# Designing an antibody Fv against a minor tail protein from Alphaproteobacteria

Target sequence: MSKELVKNVQEPVAYRYAVPRLNPERPEWHYTMTKTKPDSQPLYASRKWVGLDDDEVHQAFCHAEYETPYSWDEDPEAWCKAFYNYVEAKLREKNQ

Starting Fv, numbered sequentially along each chain: VH: QVQLVQSGAEVKKPGASVKVSCKASGYTSTGNLINWVRQAPGQGLEWMGLIPEEKGNTNYAQKLQGRVTMTTDTSTSTAYMELRSLRSDDTAVYYCARLNVDTLPEYWGQGTLVTVSS VL: DIQMTQSPSSLSASVGDRVTITCKASQNILKLLGWYQQKPGKAPKRLIYSASSLESGVPSRFSGSGSGTEFTLTISNLQPEDFATYYCQQDFKAPKTFGQGTKLEIK

The predicted pose of the binder on its target:
């Protein structure tokens, strides 16, 4: 059913820092390929997918059992729906 | 912190029934699975079944199916396990254990000795 | 049903020792395994869940490892209060079976 997901750590692809603006509601950002100021913000090409850790997989099993007290092999349809709904919600929460 | 307090020891004759209660003290969150586990004298632990506290649908060990009923009363944070048609090999300490599905902490009651003798 | 087999059934050790208890599942249970300590006359207490996650308040000298079918509980720097019987339990599917127990005796 489920697989352990690999967590990834990215390096920044660029940095940005704010400079004074004539319009205070629209800050001017300067972009650099390396960190040029102590307060430079790192930028990433895309957000890495964040999967479930071992405790979260255990929680998913417990939630499926809470929604339907059948093991995954006793009523696969009911169990899989409960398990999937929890995992989907959790992954959406962790990935925005 | 959650504490589980079980009802007192019972002495029963074969053929009778016993109903053990398990009350959580203090406020508790939702999402609790109540497991019942028993231990015959000098023996290991035997899982009996579970009940989701707020939903009441149950899963019983097959060897006990037909003789056991697990229920909950959410207004009092109390779980119940009833075992019917008692036999001498039902003599055991009966435990309730509570697992919260969101945080995974597990708490155990102190145990209830049920002695079945003629 | 999933059988859980513990070894050894009993062992003796001294304060300060490192001991290892193993648990084998009859089928793959992922990491859905807990370790429990039970002292005479007391309810079991869970020490480890998810094979390696330490329960709150449990000393760090307890550790768990393993996945699939083979699991290990390790107690380092054994203390007098660690005298107890230890059980594993699978949480993969009902019935949630326990191992037969390992009695740890302190010399």

Every structure and binding outcome here is predicted by computation, not measured.

## Light-chain A94H

Where light-chain A94H is made, predicted affinity climbs. In CDR-L3, alanine only grazes target S71. Histidine hydrogen-bonds to target E65 and E74, packs against both and against Y70 and S71, and makes a backbone hydrogen bond with S71. Its polar ring seems well suited to filling this acidic site. This mutant becomes the baseline.

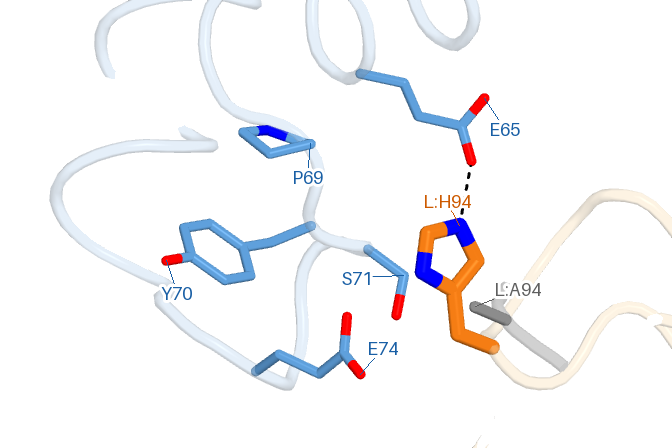
Light-chain A94H, with the old side chain gray, the new one orange, and target E65, P69, Y70, S71 and E74 blue. Throughout, dashed lines are the polar contacts of just the one model drawn; only those that persist from model to model count as bonds in the text.

## Heavy-chain G31L and light-chain Y49S

Following heavy-chain G31L and light-chain Y49S, the target is predicted to be bound far worse than by the baseline. The CDR-H1 glycine lies at the edge of target Y66, and the framework tyrosine rests on target D55. The mutant has no reliable pose, and this pair alone cannot show which change is responsible.

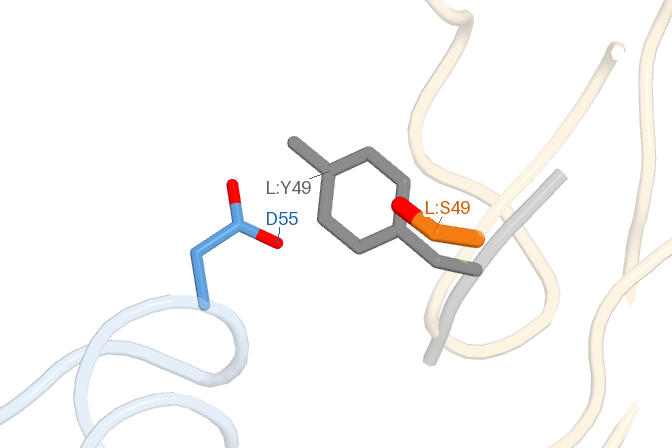
Light-chain Y49S beside target D55.

## Heavy-chain N59Y

For heavy-chain N59Y, the computed verdict is strongly detrimental. The CDR-H2 asparagine packs against target P69 and Y70 and hydrogen-bonds to E74 and the P69 backbone. Tyrosine keeps that packing and reaches the target's T68 and Y70 backbones, but gives up both original bonds. Heavy-chain L50 and P52 also lose target P69, suggesting that the bulky ring disturbs the surrounding fit.

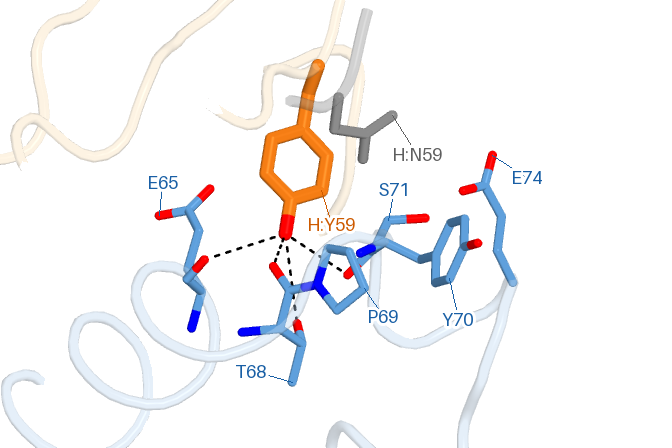
Heavy-chain N59Y with target E65, T68, P69, Y70, S71 and E74.

## Light-chain F92L

Given light-chain F92L, the model expects diminished binding. The CDR-L3 phenylalanine packs against target F61 and W72, with a backbone hydrogen bond to W72. Leucine keeps only the W72 packing, and light-chain L30 loses F61 too. Spanning the two target rings probably takes a broad aromatic side chain.

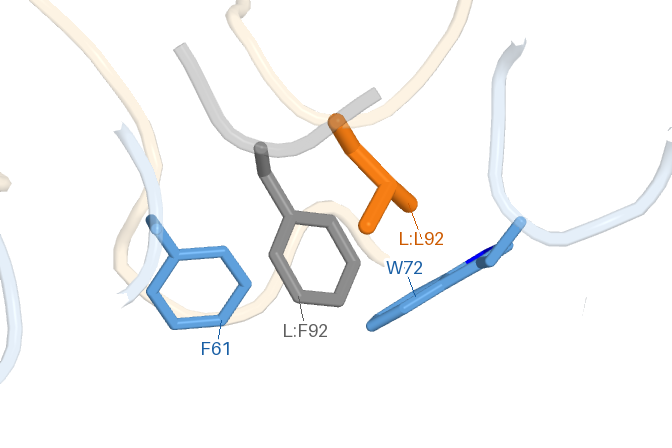
Light-chain F92L with target F61 and W72.

## Light-chain H94R

Applied to the baseline, light-chain H94R disfavors predicted binding. Arginine forms a salt bridge with target E65 and still touches S71, but loses histidine's contacts with Y70 and E74. Even between two glutamates, a compact ring with several partners appears more useful than a long, positively charged side chain.

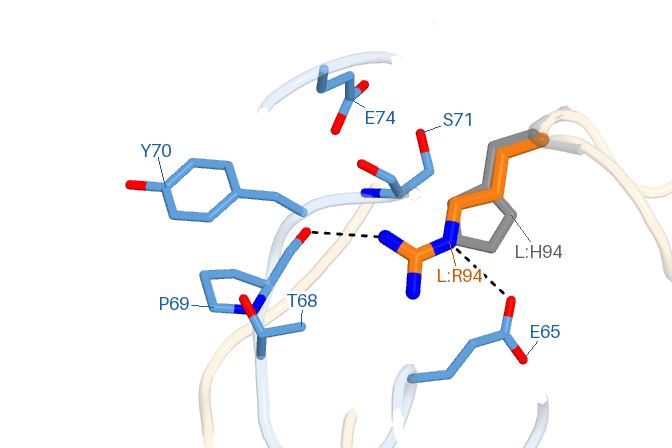
Light-chain H94R with target E65, T68, P69, Y70, S71 and E74.

## Light-chain Y49N and F92L

Where light-chain Y49N and F92L are made together, predicted affinity falls steeply. No dependable pose emerges after replacing the rings that meet target D55 and the F61/W72 pair. F92L alone costs less, so Y49N probably adds to the damage, at least in this combination.

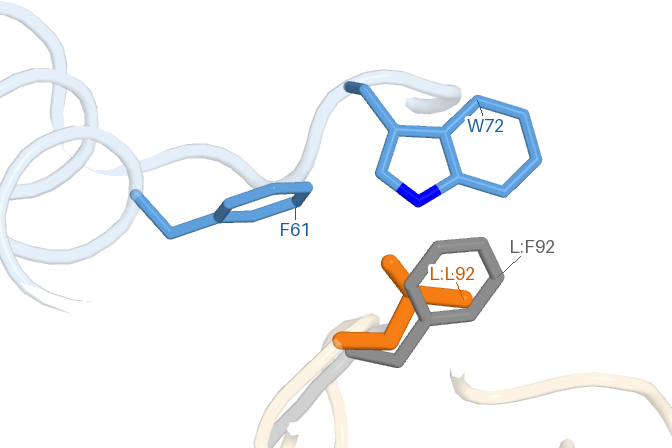
Light-chain F92L with target F61 and W72, the mutant laid onto the earlier design's pose.

## Heavy-chain L33K

Following heavy-chain L33K, the target is expected to be bound far more weakly. The CDR-H1 leucine lies against target E65 and Y66, while the lysine mutant finds no convincing pose. Although a nearby glutamate might seem to invite lysine, burying its charge in place of a nonpolar contact is probably costly.

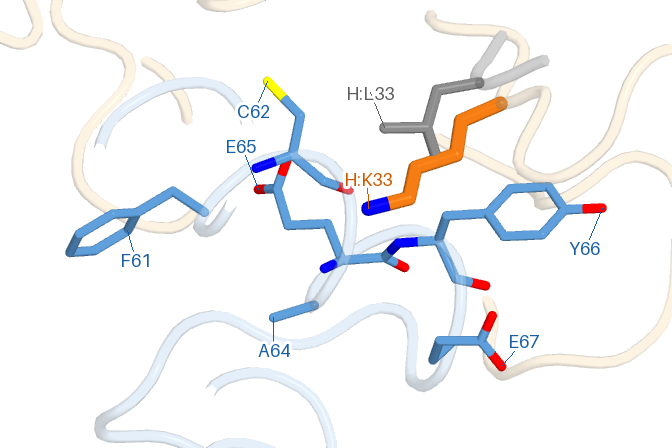
Heavy-chain L33K, laid onto the earlier design's pose, with target F61, C62 and A64 through E67.

## Heavy-chain E54D and light-chain Y49S

For heavy-chain E54D with light-chain Y49S, the computed verdict is about neutral, and the baseline stays. In CDR-H2, the shorter aspartate keeps the hydrogen bond to target Y66 but loses the packing. Serine hardly reaches target D55. Since Y49S is tolerated here, G31L becomes the likelier cause of the earlier steep loss.

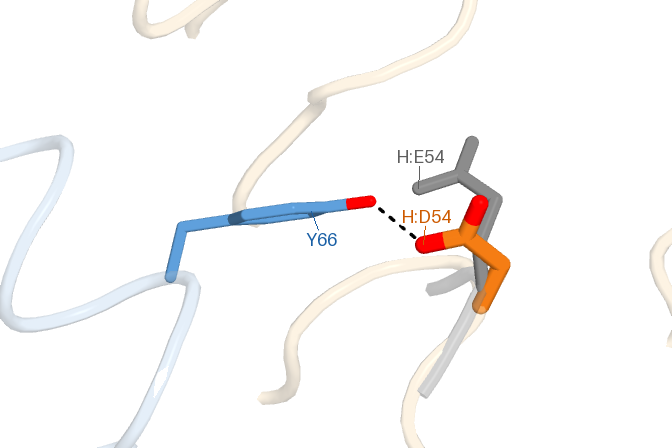
Heavy-chain E54D beside target Y66.

## Heavy-chain V101P

Given heavy-chain V101P, the model expects improved binding. The CDR-H3 valine packs against target C62, H63 and Y66 and makes a backbone hydrogen bond with Q59. Proline retains only the C62 and Y66 packing, so its contacts do not explain the gain. Its ring may stiffen the loop in a useful shape. This mutant is the new baseline.

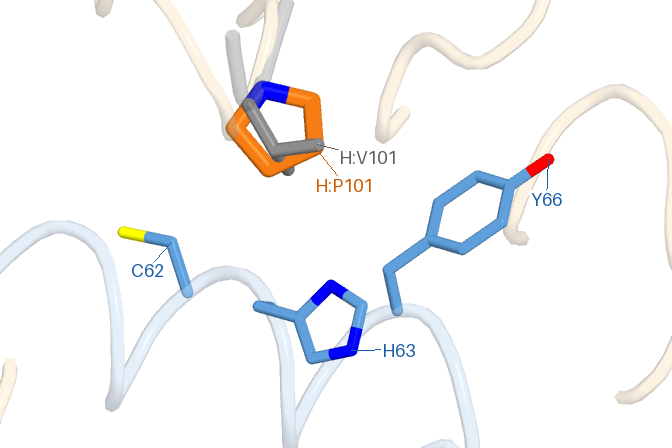
Heavy-chain V101P with target C62, H63 and Y66.

## Heavy-chain K55W and light-chain K96R

Applied to the baseline, heavy-chain K55W with light-chain K96R strongly disfavors predicted binding. The CDR-H2 lysine packs against target Y66 and forms a salt bridge with E67, while the CDR-L3 lysine pairs with target E65. The mutant cannot be placed reliably. Tryptophan removes a charge and arginine reshapes one, and either could contribute.

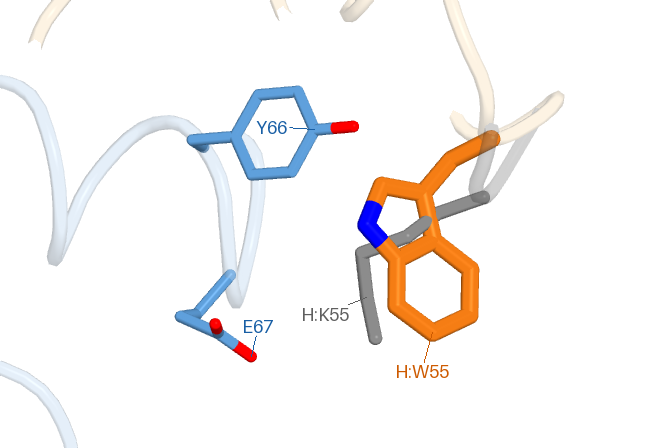
Heavy-chain K55W with target Y66 and E67.

## Heavy-chain T58W and T103K

Where heavy-chain T58W and T103K are made, predicted affinity rises. In CDR-H2, threonine brushes target P69, and tryptophan only brushes P69 and Y70. Neither residue at CDR-H3 position 103 touches the target steadily. Nearby, heavy-chain P101 trades target Y66 for H63, and heavy-chain D102 gains a hydrogen bond to H63. The benefit may be indirect and cannot be assigned to either change. Both enter the baseline.

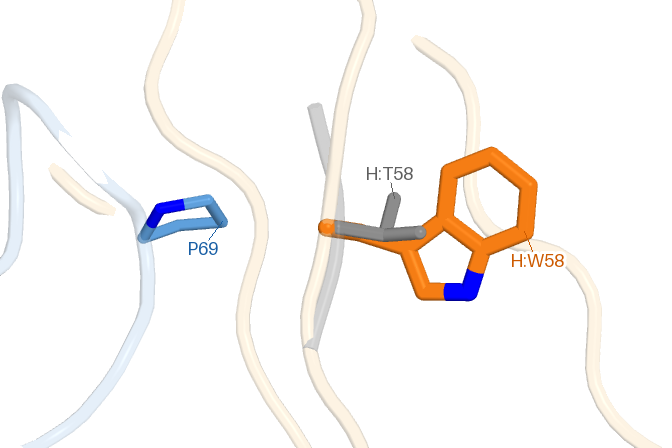
Heavy-chain T58W beside target P69.

## Heavy-chain L33A and light-chain L32Y

Following heavy-chain L33A and light-chain L32Y, the target is predicted to be bound much less well, with no trustworthy pose. Alanine may leave a gap against target E65 and Y66, while tyrosine may crowd the CDR-L1 contact with target H58 and F61. The changes cannot be separated, though both replacements of heavy-chain L33 are consistent with a need for nonpolar bulk.

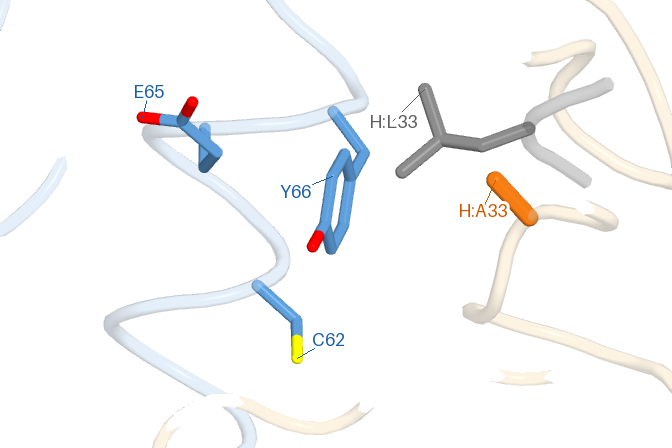
Heavy-chain L33A with target C62, E65 and Y66.

## Heavy-chain P101V

For heavy-chain P101V, the computed verdict is detrimental. Valine touches target C62 and H63 just as proline does, and heavy-chain E54 even regains contact with target Y66. Proline is thus preferred in two backgrounds, which suggests a benefit from loop shape.

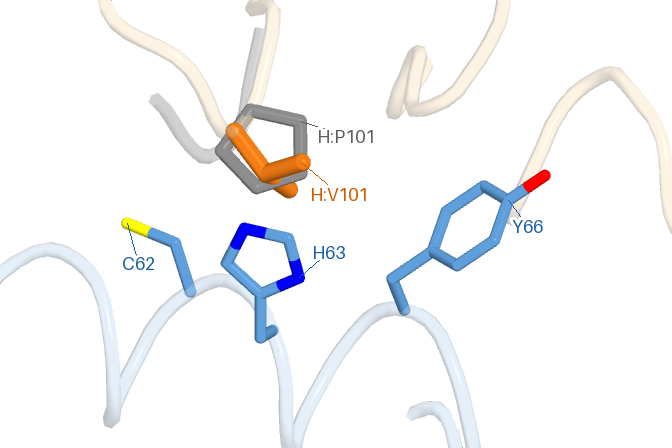
Heavy-chain P101V with target C62, H63 and Y66.

## Light-chain L30F

Given light-chain L30F, the model expects greatly diminished binding. The CDR-L1 leucine rests on target F61, whereas phenylalanine holds no steady contact. Light-chain K31 also loses its packing against target D54, and light-chain S50 its hydrogen bond to D55. The larger ring apparently fits poorly, despite its aromatic neighbor.

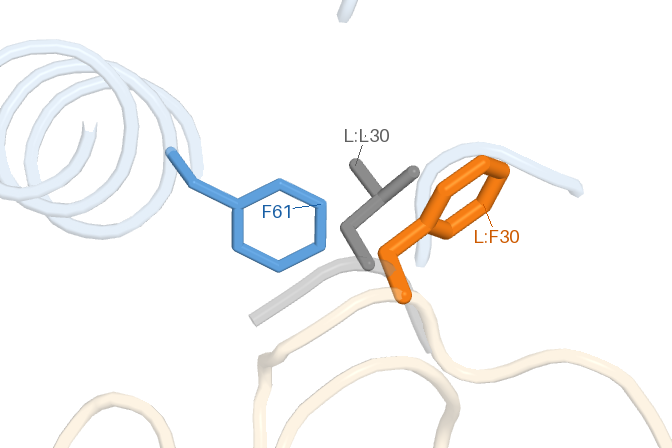
Light-chain L30F beside target F61.

## Light-chain D91E

Applied to the baseline, light-chain D91E strongly disfavors predicted binding. The CDR-L3 aspartate hydrogen-bonds to and packs against target H58, despite the like charge of target E65 nearby. Glutamate only skims H58 and F61, and light-chain L30, K31 and L32 each lose a contact. With charge unchanged, the extra length is the likely problem.

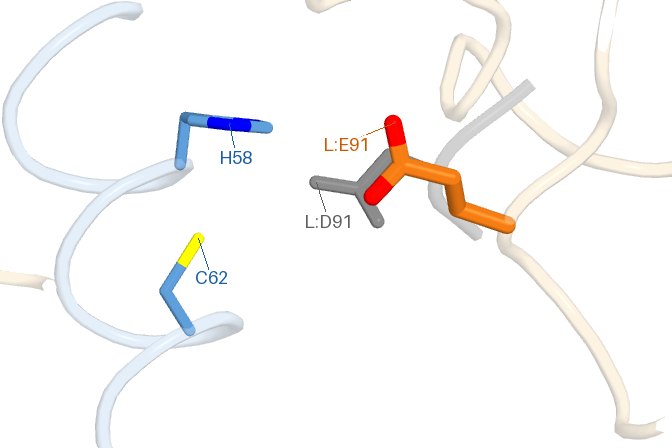
Light-chain D91E with target H58 and C62.

## Heavy-chain G31N and N57G

Where heavy-chain G31N and N57G are made, predicted affinity slips. Position 31 still only grazes target Y66, while glycine at CDR-H2 position 57 gives up asparagine's packing against target P69. Heavy-chain P101 and D102 also lose target H63. The lost packing or a looser loop could matter, but neither change is isolated.

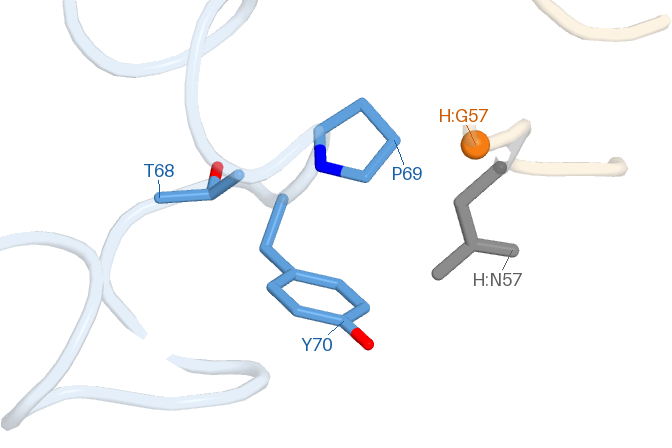
Heavy-chain N57G with target T68, P69 and Y70.

## The final design

The best design carries light-chain A94H and heavy-chain T58W, V101P and T103K. It is predicted to bind far better than the starting Fv, with moderate confidence in the modelled interface.

Final sequence: VH: QVQLVQSGAEVKKPGASVKVSCKASGYTSTGNLINWVRQAPGQGLEWMGLIPEEKGNWNYAQKLQGRVTMTTDTSTSTAYMELRSLRSDDTAVYYCARLNPDKLPEYWGQGTLVTVSS VL: DIQMTQSPSSLSASVGDRVTITCKASQNILKLLGWYQQKPGKAPKRLIYSASSLESGVPSRFSGSGSGTEFTLTISNLQPEDFATYYCQQDFKHPKTFGQGTKLEIK

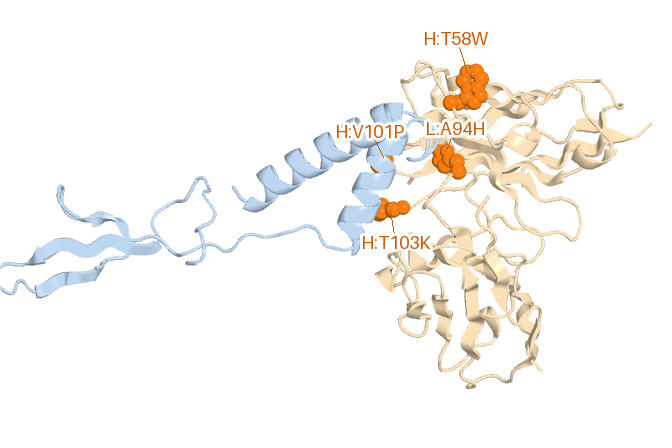
The final complex, with the target pale blue, the binder pale orange, and side chains that differ from the start as orange spheres.

## What this target wants from a binder

The predictions favor closely fitted nonpolar side chains against the target's aromatic residues: light-chain F92 across F61 and W72, light-chain L30 and L32 on F61, and heavy-chain L33 on Y66. Against target C62 and H63, they favor proline at heavy-chain 101.

Polar sites favor compact partners: light-chain H94 at target E65 and S71, light-chain D91 at H58, and heavy-chain N59 at P69, Y70 and E74. Light-chain K31, K93 and K96 and heavy-chain K55 pair with target D54, D73, E65 and E67, respectively, though none is tested alone. Heavy-chain W58 and K103 are supported only as a pair.

The predictions argue against enlarging light-chain L30 or D91 or heavy-chain N59, and probably heavy-chain G31. They also disfavor lysine at heavy-chain 33, leucine at light-chain 92 and arginine at light-chain 94. At these positions, fit appears to matter more than added bulk or charge.